Our target is a chemoreceptor zinc-binding domain-containing protein from Marinibacterium profundimaris, or possibly one domain of it. The site we are looking at is a largely helical surface, together with the stretch of chain near the N-terminus.

Here is the target: MNDAAPADLPPDTSILRAGIEDALADHNAMKQRLRNATRGGLLPGPALAISSEDTCRFGRWLQRLKQLPAIARSPHFRAVVTAHGALHRAAGHVARLIEDGQRDRATEELDGEAYRGAAGVLIAELEAWQRSL

And here is the starting binder, a nanobody: QVQLVESGGGLVQPGGSLRLSCAASGFTISSSLMGWYRQAPGKQRELVARFWGSLFTKYADSVKGRFTISGDNAKNTVYLQMNSLKPEDTAVYYCNAISLLFYVDPDNYNYWGQGTQVTVSS

Structure prediction before any mutation:
Amino acid sequence: MNDAAPADLPPDTSILRAGIEDALADHNAMKQRLRNATRGGLLPGPALAISSEDTCRFGRWLQRLKQLPAIARSPHFRAVVTAHGALHRAAGHVARLIEDGQRDRATEELDGEAYRGAAGVLIAELEAWQRSL
Amino acid sequence: QVQLVESGGGLVQPGGSLRLSCAASGFTISSSLMGWYRQAPGKQRELVARFWGSLFTKYADSVKGRFTISGDNAKNTVYLQMNSLKPEDTAVYYCNAISLLFYVDPDNYNYWGQGTQVTVSS
């Protein structure tokens, strides 16, 4: 029939809210795995990989979203990107201490301001971003 | 299986028009950043137009006012209307889709069509 008919093409913005919920769950799970590793459990990967925000699926998702200027310019999005990077650097430091056999220091770092601060900012900014959608 | 099937390319004279189509399957265009790129011989592939529905649209400066990207959710198809074509528009045009879903295969979220040739010459 008419393959040229004009159509309103609404984007499916519900995928943004869903992705934020999944990101919160992923980073809570990462914290739990790091906590278990401070107690003798296995690390979820090498410390170098854990320290890289570009290798997790949330980090890769953020890179895809940066191609949308309205999202990339959002103060909430920018704060999420910054806090996510800081969280991964703190997580990588915890993981390095575990690899080096320094589990007591790793516990102190996981409970320390660098990790808790970055995680707290990330959670708060993800929740604020979700409310703004 | 994700597929992007392009059609509508061809040979036109300067000042002419063409409409490219990109039929998508295996995903929905409403949850993806859809776009058109082009590559002329000896040049890097360049963005022509991208959009995520009414929320975001971007055009290359060289095509603004002449080209229009659009879509049809019911047909899961993206279009590029190209008007006032110039010899500089001669290139292979590629449809591109980047999934905006959180859960994607890390090696399989960015899809390209095979390309369709557009040639603008007297």

We number each chain sequentially, without an antibody numbering scheme. All structures and binding effects come from computation, and none is measured.

At the start, the nanobody's CDR2 lies against the target's Leu9, Pro11, Leu68 and Pro69, while CDR3 reaches Asp22, Arg57, Trp61 and Arg64. We make each variant from the best design so far, which we call the template.

## Variant 1

We begin with F56N/L100P. The binder's Phe56 rests on the target's Leu68 and Pro69, while Leu100 touches Arg64 and Leu68 and makes a backbone hydrogen bond to Trp61. The prediction is far worse than for the template, with no reliable placement. Proline may distort CDR3, but we cannot separate the two edits.

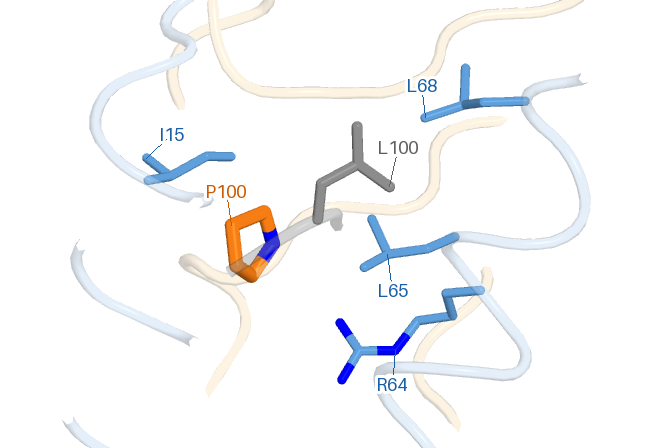
L100P laid onto the template's pose near target Arg64 and Leu68, with the old side chain gray, the new one orange and target residues blue. Throughout, dashed lines are the polar contacts of just the one model drawn; the text follows the consensus of the predictions, so the two can differ.

## Variant 2

F56L/F102P changes Phe56 along with Phe102, whose ring touches a broad target patch including Gly19, Asp22, Arg57, Phe58 and Trp61. The prediction flags this pair as probably looser than the template. The model cannot place it with confidence, perhaps because two aromatic surfaces go at once.

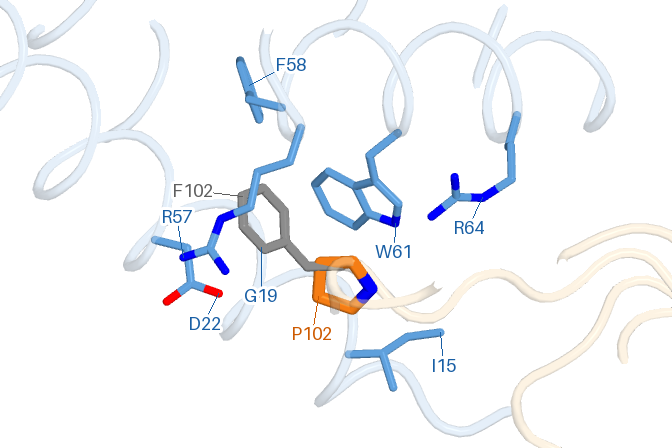
F102P near target Asp22, Phe58 and Trp61.

## Variant 3

Now take F102P alone, removing that same ring from beside the target's Trp61. This variant is predicted to bind less avidly than the template, and its position is uncertain. In this setting, proline apparently cannot make up for the larger side chain.

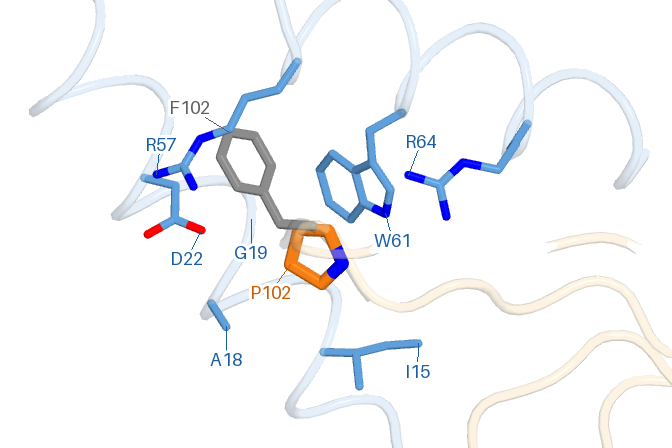
F102P near target Ala18, Gly19 and Trp61.

## Variant 4

S31M lengthens a CDR1 serine that touches the target's Ile15. Our model estimates that it diminishes binding. No dependable pose emerges, so crowding by methionine is only a guess.

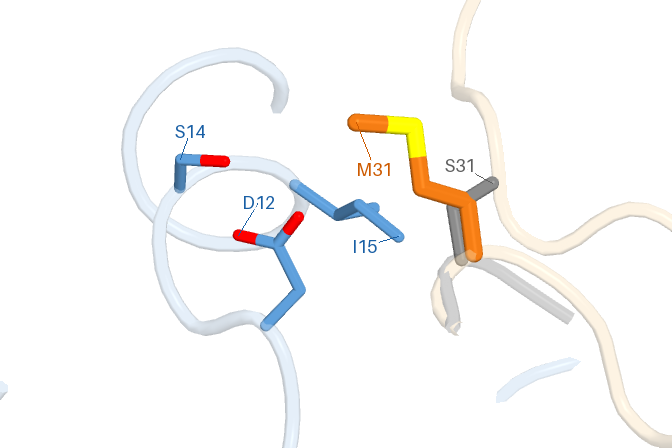
S31M beside target Asp12, Ser14 and Ile15.

## Variant 5

L100D puts a charge in place of the leucine lying against the target's Arg64 and Leu68. Against the template, the computed result is far worse, with no settled pose. This edit stands alone, and it suggests that the spot needs a nonpolar side chain despite the nearby arginine. Burying a carboxylate costs it favorable contact with water.

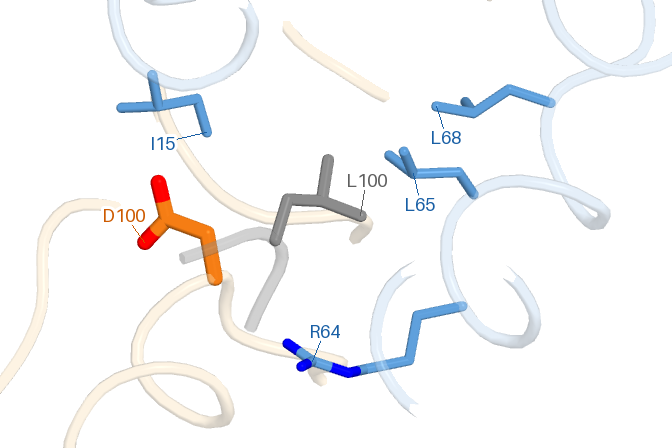
L100D laid onto the template's pose among target Ile15, Arg64, Leu65 and Leu68.

## Variant 6

Consider S54N/L101Y/F102V/Y103D. The binder's Ser54 pairs backbones with the target's Leu9, Leu101 touches Ile15 and Arg64, Phe102 covers its broad patch, and Tyr103 meets Asp22 and Arg57. The combination is predicted to be looser than the template and has no trustworthy placement. Asp103 might repel the target's Asp22, though any of the edits could contribute.

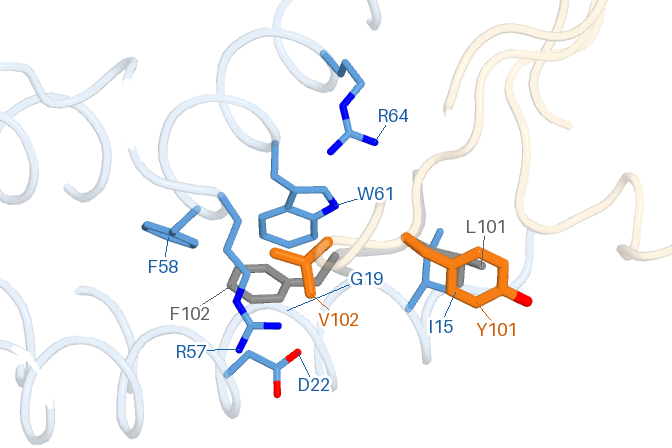
F102V and L101Y near target Ile15, Asp22 and Trp61.

## Variant 7

F56E/I98M replaces the phenylalanine on the target's Leu68 and Pro69 and the isoleucine against its Arg64. This variant is expected to bind far more avidly, and it becomes the template.

Glu56 keeps both contacts, and Met98 reaches the target's Gln67 as well as Arg64. The binder's Leu33 gains Leu68, and its Trp52 gains Ile71. The pair may seat the nanobody better on this stretch, but we cannot credit either edit alone.

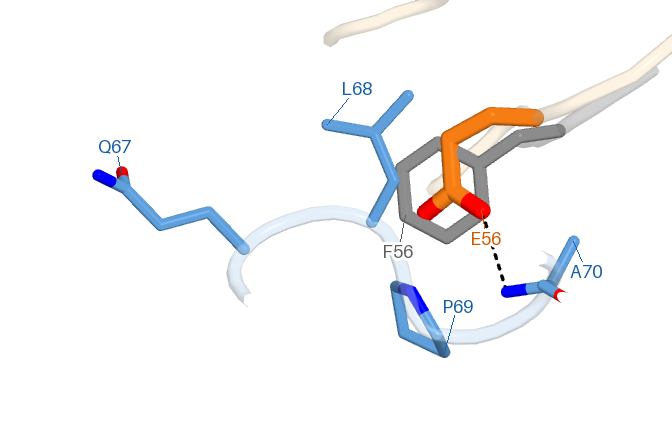
F56E beside target Leu68, Pro69 and Ala70.

## Variant 8

In S31G/S54N/L100Y/L101F, the binder's Ser31 and Leu101 start on the target's Ile15, Ser54 on Pro6, Ala7 and Leu9, and Leu100 on Trp61 and Leu68. Our model estimates a large loss of binding and finds no convincing arrangement. Neighboring aromatic rings may overcrowd CDR3, although the serine edits could matter too.

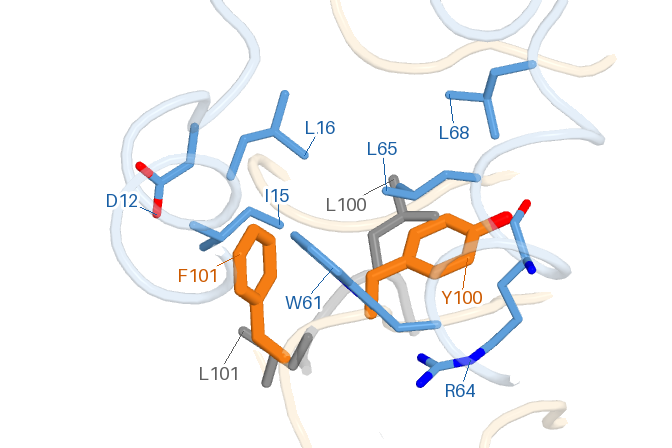
L100Y and L101F laid onto the template's pose near target Ile15, Trp61 and Leu68.

## Variant 9

Next comes L55S/K58E/F102P/Y103R. The binder's Leu55 touches the target's Pro11, Lys58 has no steady partner, Phe102 covers the patch around Trp61, and Tyr103 lies on Asp22 and Arg57. The prediction is better than for the template, so we carry all four edits forward.

Arg103 forms a salt bridge with the target's Asp22, although it sits near the like-charged Arg57. Pro102 covers Ala18, Gly19 and Trp61, while Ser55 and Glu58 only graze the target. The binder's Glu56 gains a hydrogen bond to the backbone of Ile71. Remember that F102P alone lost ground on the earlier template; the new polar contacts may compensate for the missing ring.

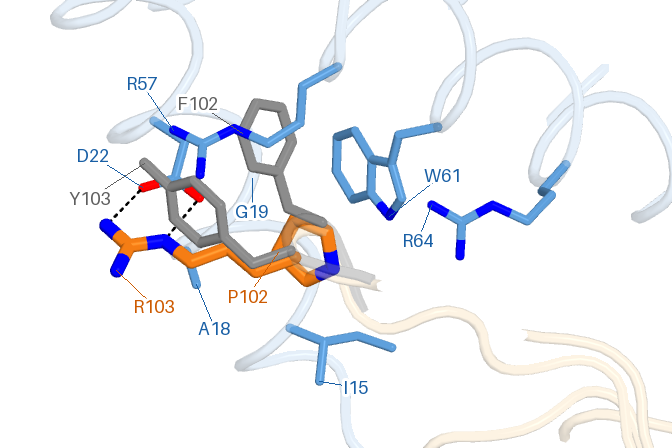
F102P and Y103R near target Asp22, Arg57 and Trp61.

## Variant 10

S99D alters a binder residue whose backbone hydrogen-bonds to the target's Arg64. The prediction flags it as probably looser than the template. The bond survives, but no salt bridge appears. Elsewhere, the binder's Ser30 loses its backbone bond to Asp12 and Trp52 loses Thr13, hinting at a shift in seating.

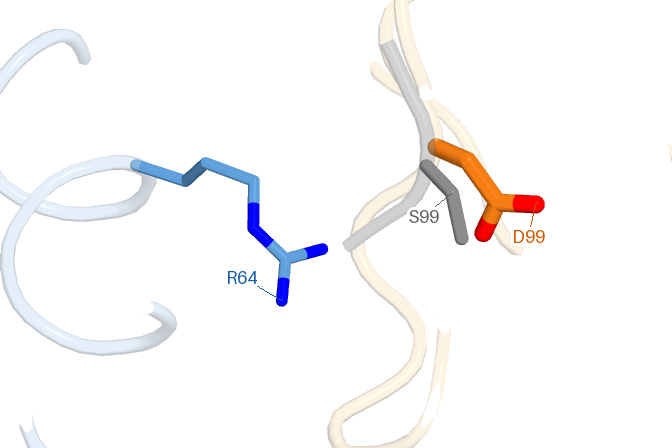
S99D beside target Arg64.

## Variant 11

In S54R/L100I/P102Q/P106Q, the binder's Ser54 has no steady contact by now. Leu100 meets the target's Trp61 and Leu68, Pro102 meets Ala18, Gly19 and Trp61, and Pro106 meets Arg60. This variant is predicted to bind far less avidly, and its placement is unresolved. Losing two prolines could loosen CDR3, and isoleucine's branching may fit poorly.

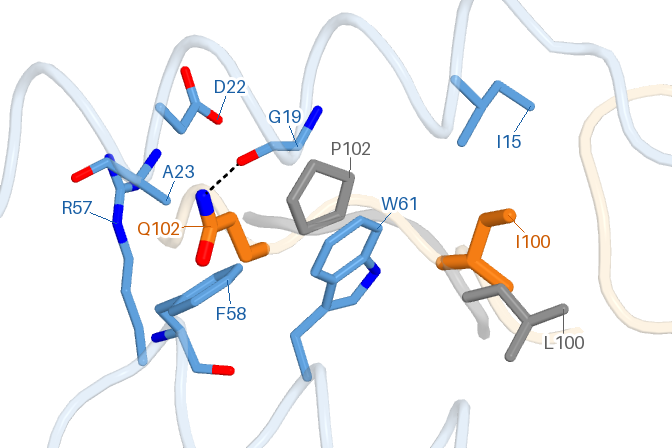
P102Q and L100I near target Ile15, Gly19 and Trp61.

## Variant 12

P102K changes only the proline against the target's Ala18, Gly19 and Trp61. Our model estimates sharply diminished binding, without a reliable pose. A flexible, charged lysine probably suits this largely nonpolar patch poorly, especially with target arginines nearby.

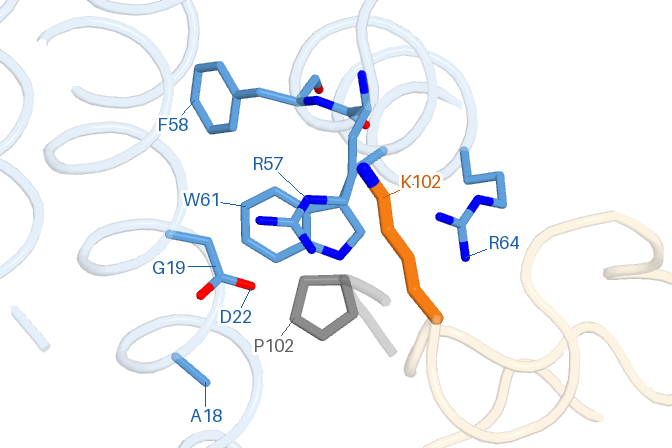
P102K laid onto the template's pose near target Gly19, Arg57 and Trp61.

## Variant 13

Now consider E56L/L101G. The binder's Glu56 lies along the target's Leu68 to Ala70 and hydrogen-bonds to the backbone of Ala70 and Ile71. Leu101 touches Ile15 and bonds through its backbone to Arg64. The computed outcome is far worse than the template's.

Leu56 retains only Leu68, and Gly101 keeps the backbone bond but loses Ile15. Leucine cannot replace glutamate's hydrogen bonds, a plausible cause, though glycine's flexibility may contribute.

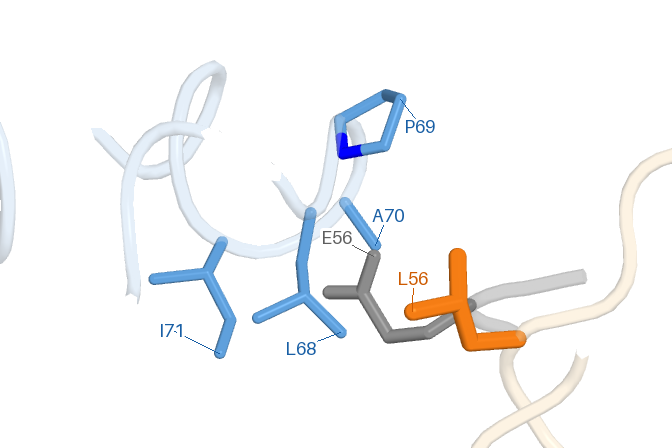
E56L beside target Leu68, Pro69, Ala70 and Ile71.

## Variant 14

L100Q/P106W replaces the leucine on the target's Leu68 and the proline on its Arg60. The prediction flags it as probably much looser than the template, with no credible placement. A polar residue at binder position 100 may again be the trouble, but the tryptophan is not tested separately.

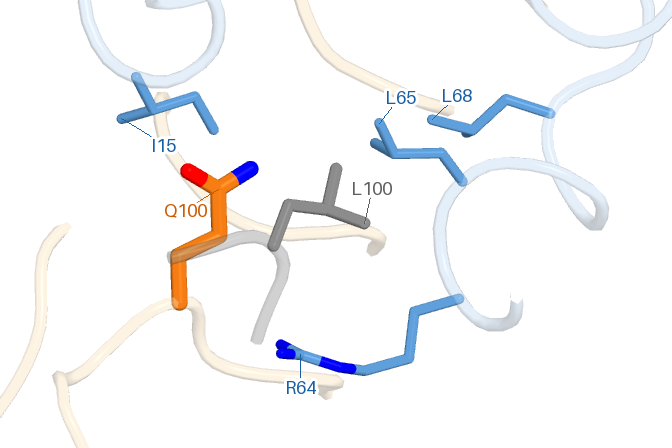
L100Q laid onto the template's pose near target Arg64, Leu65 and Leu68.

## Variant 15

P106R changes just that proline against the target's Arg60. The variant is expected to bind about as well as the template, which we keep. Arg106 still touches Arg60 despite their like charges, perhaps because water screens the repulsion.

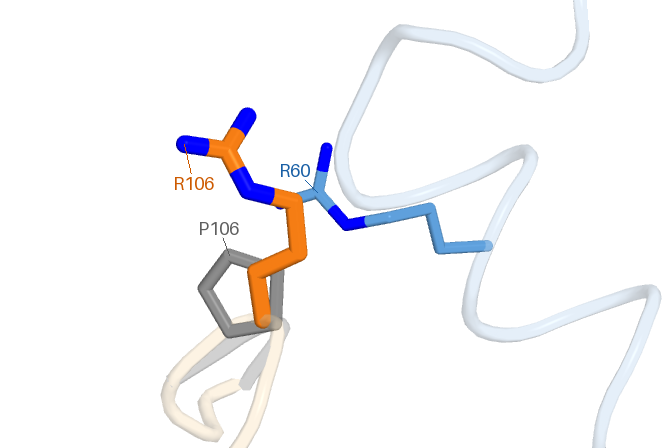
P106R beside target Arg60.

## Variant 16

E56P/M98I/S99P/L101G edits the glutamate bonded to the target's Ala70 and Ile71, along with three CDR3 residues that all contact its Arg64. Our model estimates a steep drop in binding and cannot settle on a pose. Proline lacks glutamate's hydrogen-bonding side chain, and the other edits may reshape CDR3.

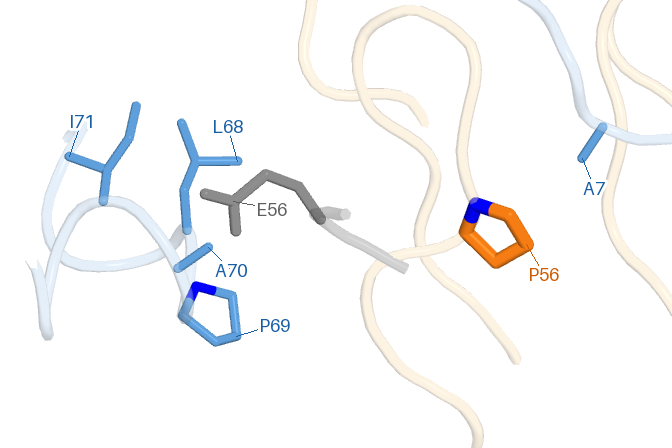
E56P laid onto the template's pose near target Pro69, Ala70 and Ile71.

## Variant 17

L101N makes a polar residue of the leucine that touches the target's Ile15 and bonds through its backbone to Arg64. The prediction is better than for the template, and we adopt the edit.

Asn101 gives up Ile15 but keeps the backbone bond. The binder's Arg103 no longer sits close to Arg57. Near the target's N-terminus, the binder's Arg19 gains a salt bridge with Asp3, while Phe51 and Ser54 pick up Pro6 and Ala7. The benefit may be indirect, since the local contacts do not explain it.

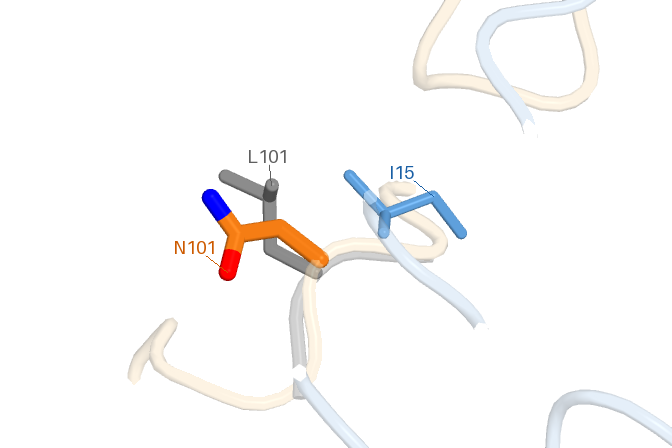
L101N beside target Ile15.

## Variant 18

D107W/Y109W replaces an aspartate that forms a salt bridge with the target's Arg60 and a tyrosine resting on its Arg64. The prediction flags this as probably looser than the template. Trp109 keeps Arg64, but Trp107 finds no steady partner, and the binder's Arg19 loses Asp3. The missing salt bridges are a plausible explanation.

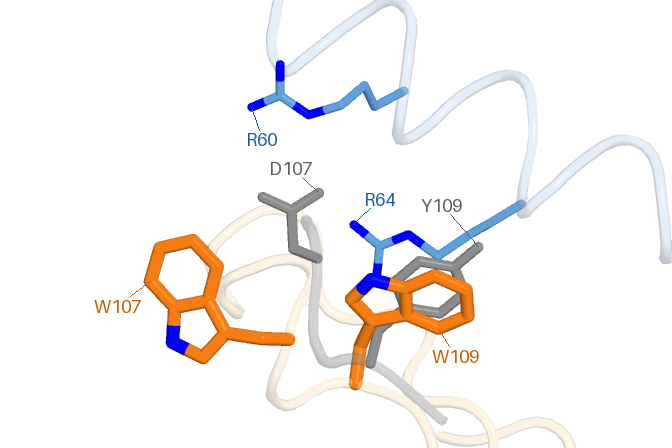
Y109W and D107W near target Arg60 and Arg64.

## What this target wants

Variant 17 is the best design overall, with a confidently modelled interface and far better predicted binding than the start. It carries L55S/F56E/K58E/I98M/L101N/F102P/Y103R.

Here is its sequence: QVQLVESGGGLVQPGGSLRLSCAASGFTISSSLMGWYRQAPGKQRELVARFWGSSETEYADSVKGRFTISGDNAKNTVYLQMNSLKPEDTAVYYCNAMSLNPRVDPDNYNYWGQGTQVTVSS

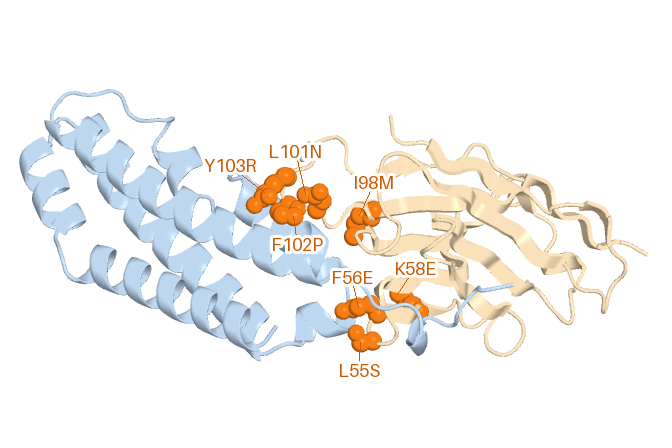
The final complex, with the target pale blue, the binder pale orange and side chains that differ from the start as orange spheres.

The predictions favor nonpolar packing around the target's Leu68, supplied by the binder's Leu100, Leu33 and Trp52. Every variant replacing Leu100 fares much worse, though only aspartate is tested alone. They also favor glutamate at binder position 56, bonding to the backbone of the target's Ala70 and Ile71, in company with Met98 against Arg64 and Gln67.

Along CDR3, the modelled interface relies on backbone bonds from positions 99 to 101 to the target's Trp61 and Arg64, with asparagine preferred over leucine at 101. Position 102 seems to need a nonpolar ring, with proline succeeding only alongside other edits. Position 106 accepts proline or arginine. The favored charges are the binder's Arg103 facing Asp22, Asp107 facing Arg60 and Arg19 facing Asp3.

Finally, the predictions argue against methionine at binder position 31, aspartate at 99 or 100, and lysine at 102. An opposite charge nearby is not enough; a charged side chain seems to help only where it can reach a partner without spoiling the packing.